Editing a minibinder against a Verrucomicrobiaceae KH domain-containing protein

The target is a KH domain-containing protein from Verrucomicrobiaceae.

Target sequence: MREFLMYVIANLIEHPEMASIAIGPGANGATSYRVHLAPDDVRHVIGRNGMTLSAIRSLLNVAAEKHGLKVSLRIDAVKEEPAPAAAADEAPGGASAE

Starting binder: SEEIFNINEYIEKIKKIPEKESVEELIKKLSDKMLEIFLKVLIIILKNVEIPPAKKKLREQIKLLFEEAAEKNPEVKELYEEFEKEEN

The predicted pose of the binder on its target:
């Protein structure tokens, strides 16, 4: 799934030099996918009415279910170090850049 | 414990090979079922892209994916026909 997530992200963003995907263990045995983007690109990945992010999340969930795994997906803006401490918990505020 | 993957490095890697070949490598790594789901997801994403140059680029990529995938998977062929109908 990593390569396909990278493929999708690469097609949506304008600032790939600031973009990365961090993959590692998450809560409750889930695999954590954390996508770091330039602030201007966050809305491009979320998409209209959140439809793009919802579609990406659905893809990861289907792939995870096929292997008996769980996934979590977060979108974070690349910012100064102190700003996203609250975002590490669930990042519901991080998506409010609208 | 986390592994980090840079999008810019990914883009530079795929630029070094023909676009058709990079698409074939993606398709090869997916099961027939996952390929169908991946293409359905891309169609949803395409419908929600607002930036005209990005939308045009993604549409061309999806068309390439369908052309390569339809040769290997008859079930993708039906989805491709549906995709072309929506583009017209």
């Amino acid at each position: 799934m990593r390569e396909f997530l990278m493929y999708v992200i690469a097609n949506l963003i304008e600032h790939p030099e600031m973009a990365s995907i961090a993959i590692g263990p998450g809560a409750n045995g889930a695999t954590s996918y954390r996508v770091h983007l330039a602030p201007d690109d966050v809305r491009h990945v979320i998409g209209r009415n959140g439809m793009t992010l919802s579609a990406i999340r659905s893809l990861l969930n289907v792939a995870a279910e096929k292997h008996g795994l769980k996934v979590s997906l977060r979108i974070d803006a690349v910012k100064e170090e102190p700003a996203p401490a609250a975002a590490a918990d669930e990042a519901p505020g991080g998506a409010s850049a609208e | 414990s986390e592994e980090i993957f840079n999008i810019n490095e990914y883009i530079e890697k795929i630029k070094k090979i023909p676009e058709k070949e990079s698409v074939e490598e993606l398709i090869k790594k997916l099961s027939d079922k996952m390929l169908e789901i991946f293409l359905k997801v891309l169609i949803i994403i395409l419908k929600n892209v607002e930036i005209p140059p990005a939308k045009k680029k993604l549409r061309e990529q999806i068309k390439l994916l369908f052309e390569e995938a339809a040769e290997k998977n008859p079930e993708v062929k039906e989805l491709y026909e549906e995709f072309e109908k929506e583009e017209n």

Every structure and every effect on binding here is a computer prediction, not a measurement.

Round 1. We edit the binder with p.Glu3Leu + p.Ile7Glu, and the modelled interaction gets much weaker. Ile7, in the first helix, sat among the target's Met6, Ile9, Ala10, Ile13, Ala19 and Ile21, a greasy pocket that probably rejects a charge. Both edited positions lose their hold, the binder moves, and its strand's backbone hydrogen bonds to target Ile21 and Ile23 disappear. We keep the starting design.

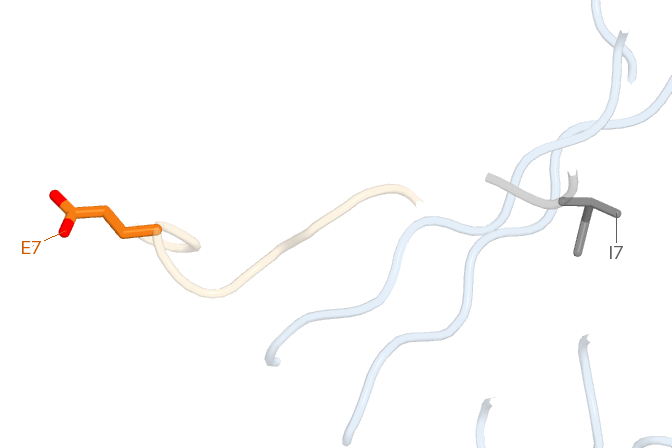
The p.Ile7Glu site, with the old binder overlaid on the new pose and no target residue near enough to draw; close-ups show old side chains gray, new ones orange and target residues blue. Only one of the repeated predictions is pictured each time, with dashes for its possible hydrogen bonds; the text follows the consensus of the predictions, so the two can differ.

Round 2. With p.Ile51Leu + p.Leu65Met, predicted binding is essentially unchanged. Loop residue 51 still meets the target's His44 and now reaches Glu14, while residue 65 stays against target Tyr7. Both swaps preserve hydrophobic character, and neither is retained.

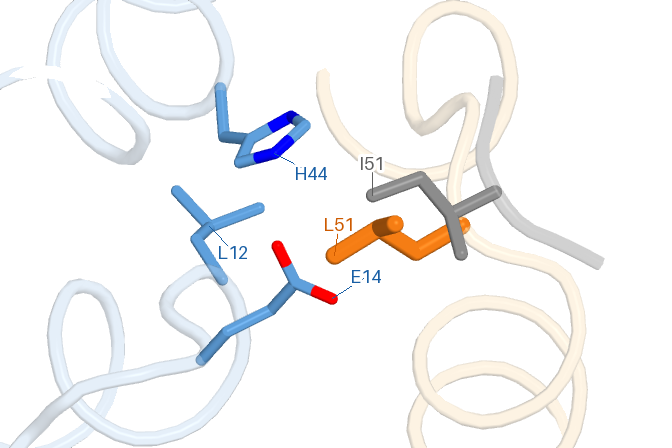
Binder p.Ile51Leu beside target Leu12, Glu14 and His44.

Round 3. The pair p.Phe38Leu + p.Ile51Ala ranks worse. In the third helix, Phe38 spanned the target's Phe4, Tyr7 and Leu59; leucine reaches only Phe4. Ala51 lets go of target His44, and the binder's Leu26 and Leu30 slip off target Phe4. Lost hydrophobic coverage is the likely cost, so we drop the pair.

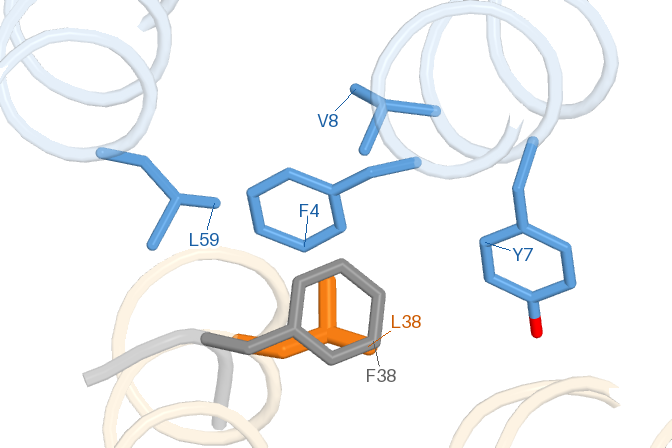
Binder p.Phe38Leu with target Phe4, Tyr7, Val8 and Leu59.

Round 4. Next, p.Ile7Ala + p.Leu30Phe + p.Ile44Leu is predicted to impair binding severely. Residues 30 and 44 keep their target partners, Phe4 and Ala55. Ala7 preserves the backbone hydrogen bond to target Ala19 but leaves the hydrophobic pocket unfilled, which makes it the leading suspect. Nothing carries forward.

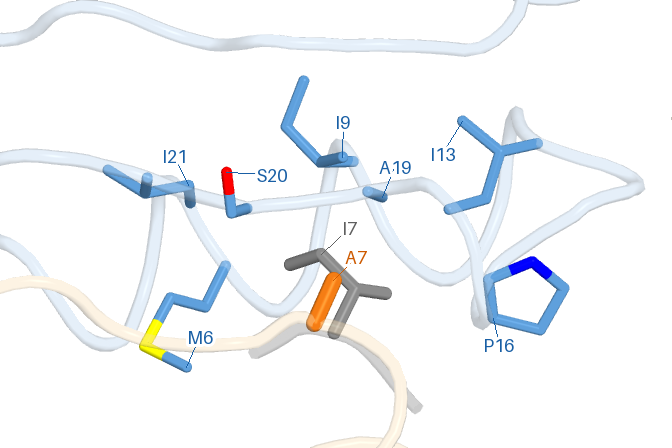
Binder p.Ile7Ala among target Met6, Ile9, Ile13, Ala19 and Ile21.

Round 5. For p.Glu3Gly + p.Ala54Ile, the predicted effect is positive. Ala54, in the fourth helix, only grazed the target's Asn11; isoleucine reaches Leu12 and Glu14, plausibly burying more surface. Gly3 keeps the backbone hydrogen bond to target Ile23, which needs no side chain, and binder Glu2 settles against target Gly24. Either edit could be responsible, and together they give the best design so far.

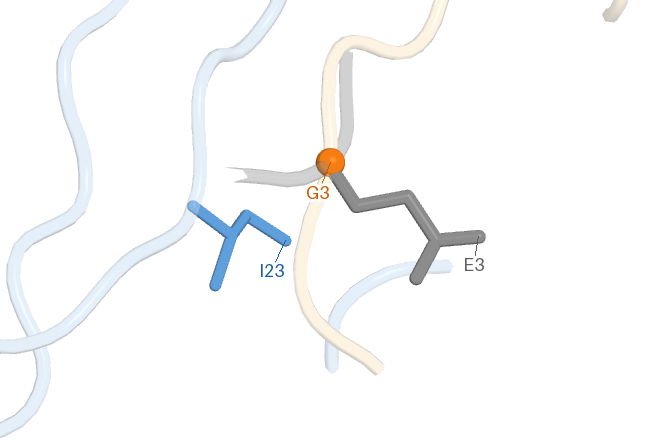
Binder p.Glu3Gly next to target Ile23.

Round 6. Adding p.Ser31Asp + p.Lys33Glu is computed to be favorable. Ser31, in the loop before the third helix, hardly met the target's Lys66, and Lys33 had no lasting partner. Both new acids form salt bridges with that lysine, so complementary charge is a reasonable explanation. We carry both forward.

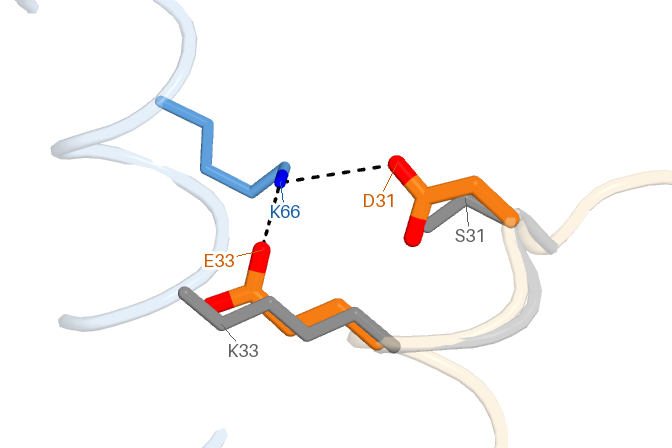
Binder p.Ser31Asp + p.Lys33Glu around target Lys66.

Round 7. The set p.Leu30Met + p.Met34Phe + p.Ile51Asn is predicted to improve binding. Phe34 retains methionine's contacts with the target's Val62, Ala63 and Lys66 and adds Phe4 and Leu59, so its ring appears to fill the space between target helices. Met30 stays on target Phe4, while Asn51 loosens its contact with target His44. The ring is an attractive explanation, though not tested alone. All three join the best design so far.

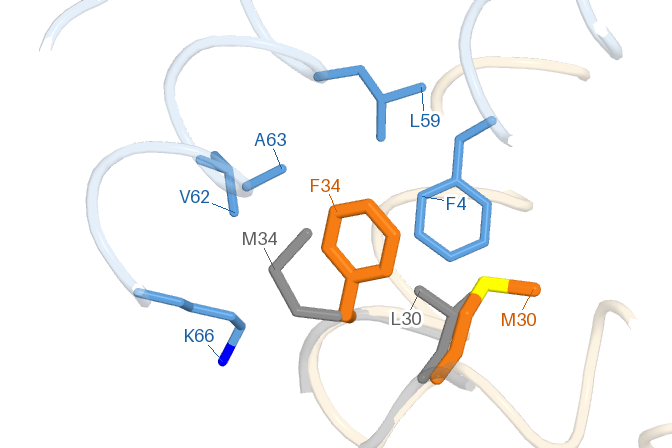
Binder p.Met34Phe + p.Leu30Met with target Phe4, Leu59, Val62, Ala63 and Lys66.

Round 8. With p.Phe5Lys + p.Asn48Gln, the design ranks far worse. On the binder's strand, Phe5 lay against the target's Arg2, Met6 and Ile23 and made a backbone hydrogen bond to Ile21. Lysine holds none of these, perhaps because its charge suits neither the greasy surface nor the arginine. The binder shifts, and although Gln48 gains a hydrogen bond to the backbone of target Thr52, we discard the pair.

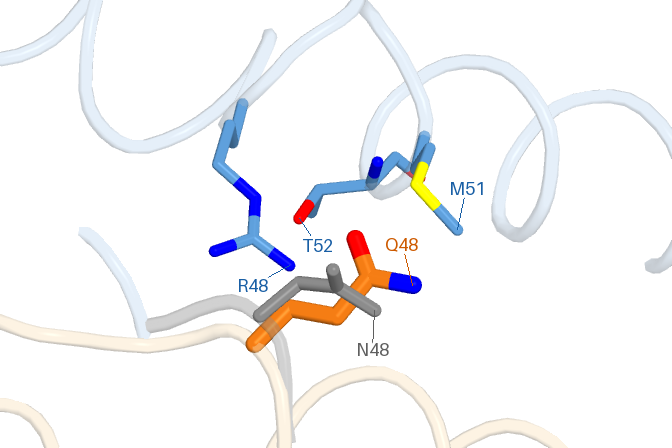
Binder p.Asn48Gln near target Arg48, Met51 and Thr52.

Round 9. The predicted effect of p.Ile7Val + p.Asn8Glu + p.Asn51Ser is neutral. Val7 loses the target's Ile9 and Ile21 but still occupies the pocket, apparently well enough. Glu8 keeps the backbone hydrogen bond to target Pro16, while bringing like charge near target Glu17. Ser51 remains peripheral. The best design so far stands.

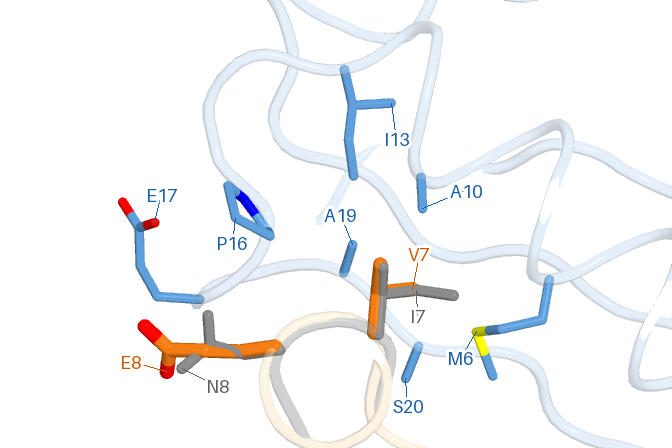
Binder p.Ile7Val + p.Asn8Glu with target Met6, Ala10, Ile13, Pro16, Glu17 and Ala19.

Round 10. The combination p.Phe5Thr + p.Asp31Gln + p.Glu50Asp is computed to be strongly unfavorable. Thr5 merely brushes the target's Ile21, giving up both the ring's packing and the backbone hydrogen bond. Uncharged Gln31 forfeits the salt bridge to target Lys66, and residue 50 stays marginal beside target Arg48. Either loss could matter, and we keep none of these edits.

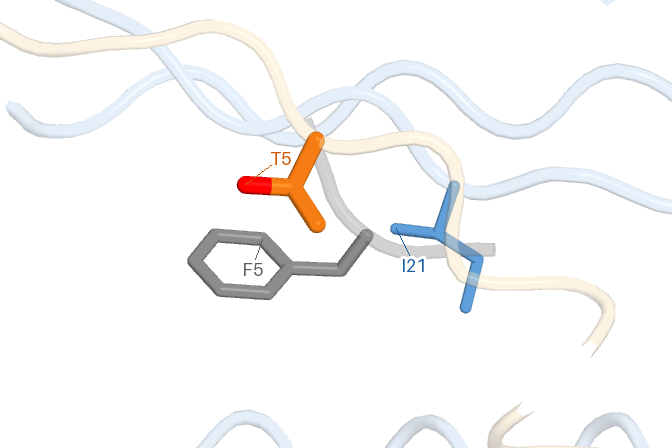
Binder p.Phe5Thr near target Ile21, with the old binder overlaid on the new pose.

Round 11. After p.Asn8Glu + p.Lys57Arg, the modelled interaction is about as strong as before. Glu8 again holds the target's Pro16 and approaches Glu17. In the fourth helix, Arg57 hydrogen-bonds to the backbone of target Asn11 and Ile13, where lysine had no stable partner. A gain and a repulsion might cancel, or both might be negligible. Neither edit stays.

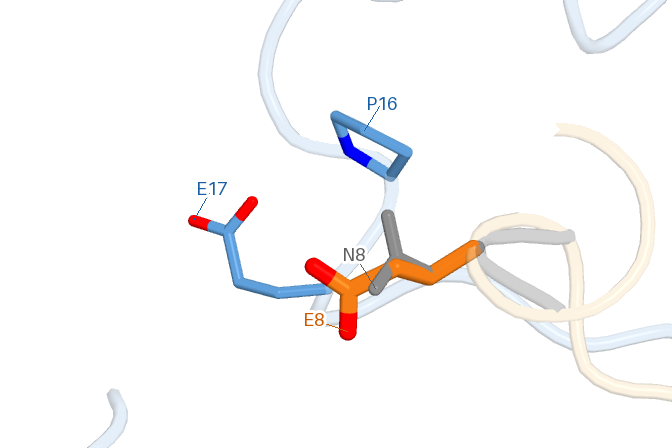
Binder p.Asn8Glu beside target Pro16 and Glu17.

Round 12. The pair p.Lys20Arg + p.Lys57Arg ranks level with the best design so far. Residue 20, in the second helix, engages the target in neither form, and Arg57 repeats its hydrogen bonds. With no Glu8 to offset them, those bonds seem to be worth little, possibly because water satisfies the same groups. We leave both out.

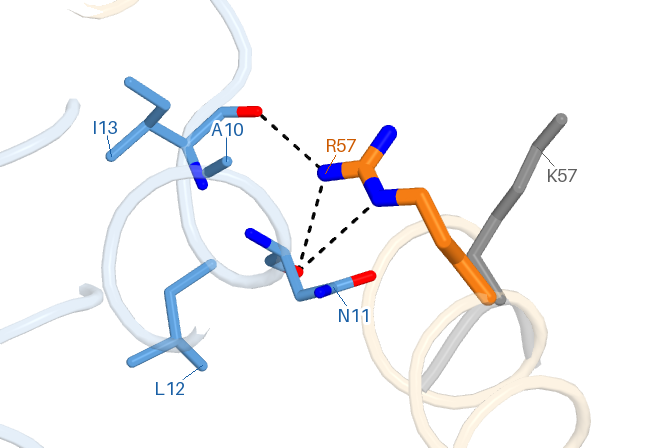
Binder p.Lys57Arg with target Ala10, Asn11, Leu12 and Ile13.

Round 13. For p.Asn48Gln + p.Lys57Arg, no real change in binding is predicted. Gln48, in the third helix, rests on the target's Met51 as asparagine did, and Arg57 bonds as before. We keep neither, but glutamine's apparent harmlessness points to Lys5 as the problem in round 8.

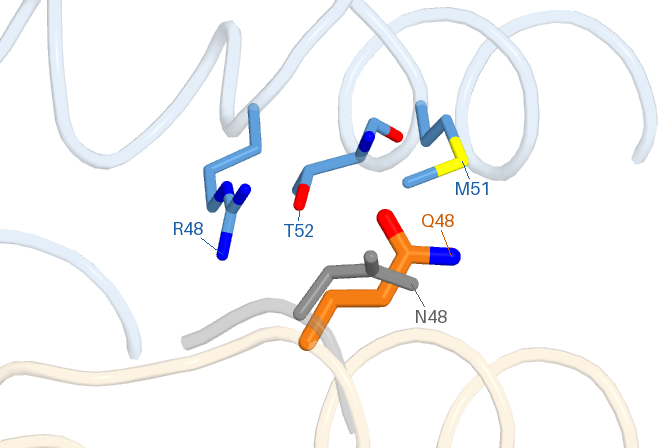
Binder p.Asn48Gln with target Arg48, Met51 and Thr52.

Round 14. With p.Phe5Tyr + p.Asn48Asp, the ranking holds steady. Tyr5 preserves the ring's contacts and adds a hydrogen bond to the target's Arg2, consistent with a preference for aromatics here. Asp48 gains hydrogen bonds to target Thr52 and the backbone of target Arg48. These extra polar contacts bring no net predicted benefit, and the pair is not adopted.

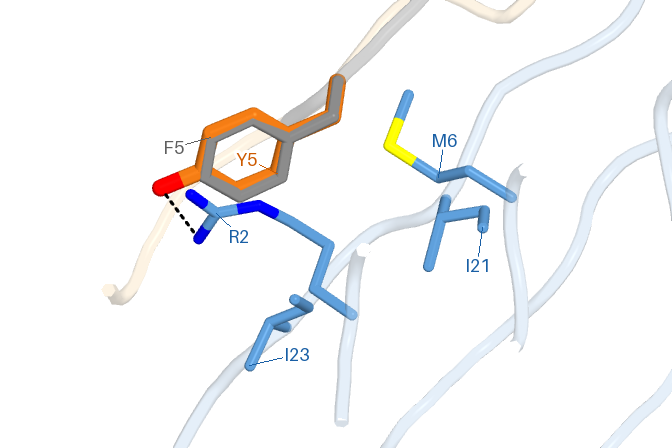
Binder p.Phe5Tyr with target Arg2, Met6, Ile21 and Ile23.

Round 15. The predicted effect of p.Ile4Val + p.Tyr10Phe + p.Ile54Val is negative. Val4 still touches the target's Ala22. Phe10, in the first helix, keeps target Met6, Tyr7 and Ala10 and adds Glu3. The clearest loss is at Val54, which holds target Leu12 but no longer reaches Glu14 or His44. Shorter reach may contribute, and we set all three aside.

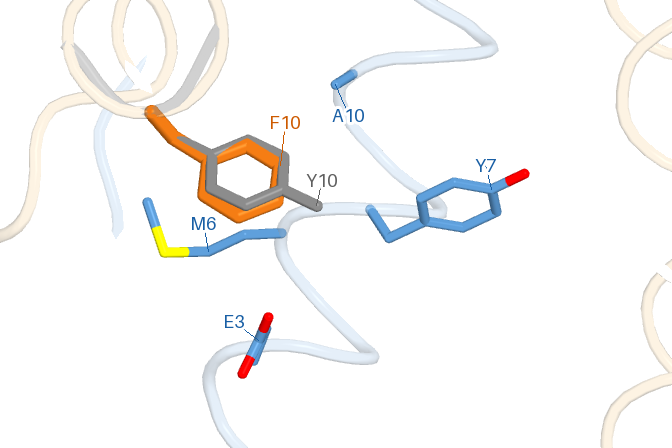
Binder p.Tyr10Phe with target Glu3, Met6, Tyr7 and Ala10.

Round 16. With p.Ile7Val + p.Tyr10Phe + p.Gln61Asn, the modelled interaction gets weaker. Val7 again fills less of its pocket, and the shorter Asn61, in the fourth helix, trades a hydrogen bond to the target's Tyr7 for one to Asn11. Phe10 is shared with round 15, but it keeps tyrosine's partners, so the contacts reveal no cost of removing the hydroxyl. These edits are dropped.

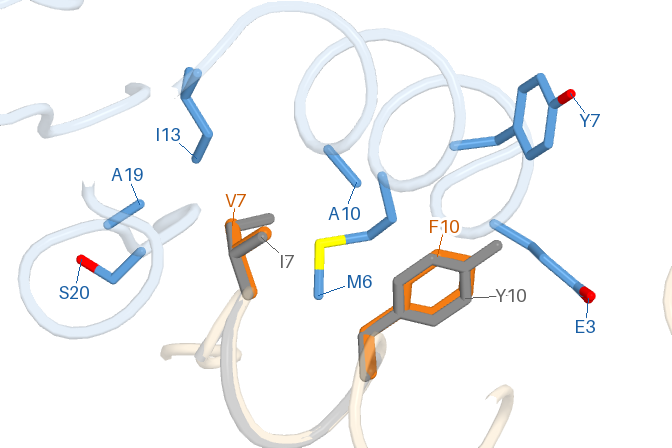
Binder p.Ile7Val + p.Tyr10Phe with target Met6, Tyr7, Ala10, Ile13 and Ala19.

Round 17. The pair p.Ile4Pro + p.Asn48Gln is predicted to impair binding sharply. Both residues keep their target partners, Ala22 and Met51, but binder Gly3 loses its backbone hydrogen bond to target Ile23, and binder Glu2 leaves target Gly24. Since Gln48 was tolerated in round 13, proline's constrained backbone probably disrupts the strand pairing. We reject the pair.

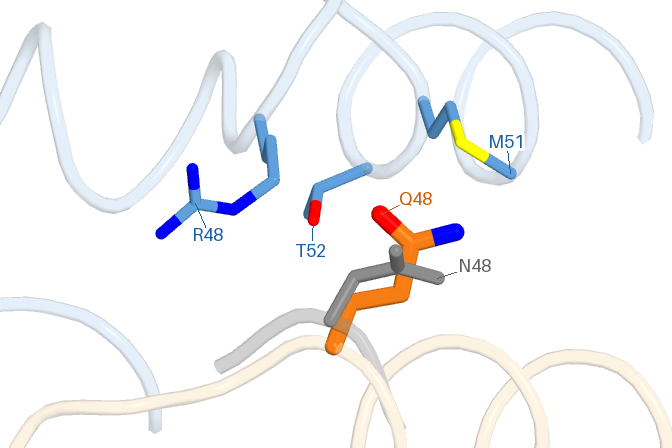
Binder p.Asn48Gln alongside target Arg48, Met51 and Thr52.

Round 18. For p.Ile11Glu + p.Lys47Asp, the ranking is much worse. Ile11, in the first helix, covered the target's Ala10 and Pro16, a nonpolar patch presumably ill suited to an acid. The binder is repositioned, with Glu11 hydrogen-bonding to target Ser20 and the strand losing its hold on target Ala22 and Ile23. Residue 47 has no persistent contact either way, so suspicion falls on Glu11. Neither is kept.

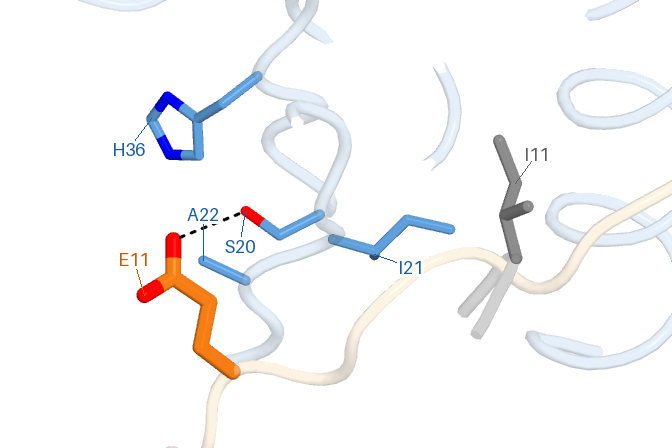
Binder p.Ile11Glu near target Ser20, Ile21, Ala22 and His36, with the old binder overlaid on the new pose.

Round 19. The edits p.Val41Asp + p.Leu65Ser are computed to be highly unfavorable. Asp41, in the third helix, puts a charge where valine met the target's Ala55 and Leu59, probably shedding water with nothing to compensate. Ser65 gains a hydrogen bond to target Tyr7 but offers it less hydrophobic surface. We cannot apportion the cost, and both are discarded.

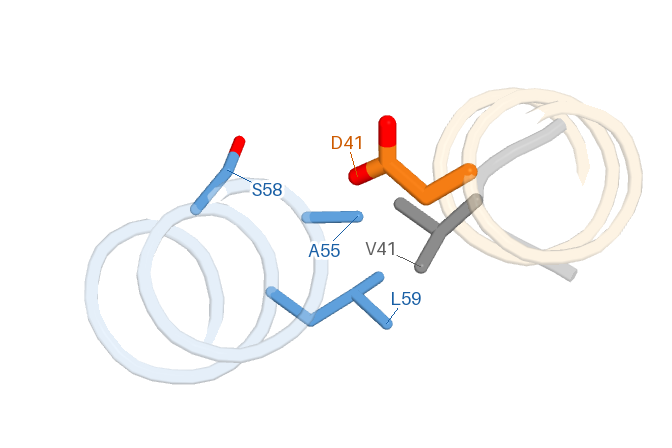
Binder p.Val41Asp against target Ala55, Ser58 and Leu59.

The overall best is the design from round 7, which ranks far better than the start and has a confidently predicted interface. It carries p.Glu3Gly + p.Leu30Met + p.Ser31Asp + p.Lys33Glu + p.Met34Phe + p.Ile51Asn + p.Ala54Ile.

Final binder: SEGIFNINEYIEKIKKIPEKESVEELIKKMDDEFLEIFLKVLIIILKNVENPPIKKKLREQIKLLFEEAAEKNPEVKELYEEFEKEEN

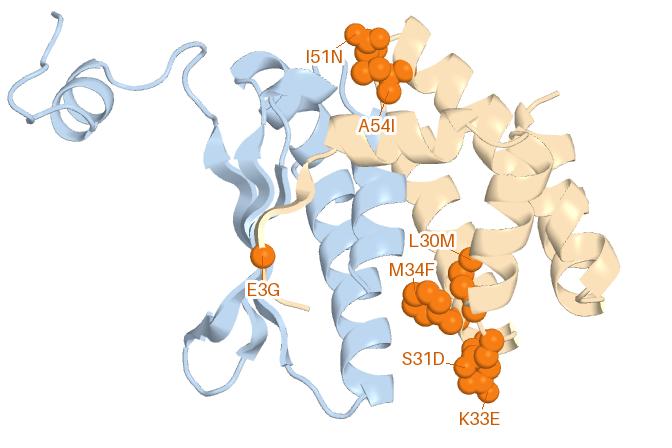
The final complex, with the target pale blue, the binder pale orange and side chains that differ from the start as orange spheres.

So what does this target want? With the caveat that edits always came in groups, the predictions favor a binder strand paired with the target's Ile21 and Ile23, with an aromatic ring at binder position 5. Just beyond it, they favor isoleucine or perhaps valine at 7, in the pocket around target Met6 and Ile13, and a hydrophobic residue at 11.

Across the target's helices, they favor phenylalanines at binder positions 34 and 38 against target Phe4 and Leu59, with nonpolar side chains at 41 and 65. They also favor isoleucine at 54 reaching target Leu12, and an acid at 31 facing target Lys66; the salt bridge from binder Glu33 does not persist in the final model. Binder Tyr10 and Gln61 are worth retaining on weaker evidence.

The predictions argue against charges on the hydrophobic patches, much smaller side chains at binder positions 5 and 7, and proline in the strand. Extra hydrogen bonds from binder positions 48 and 57 bring no evident gain.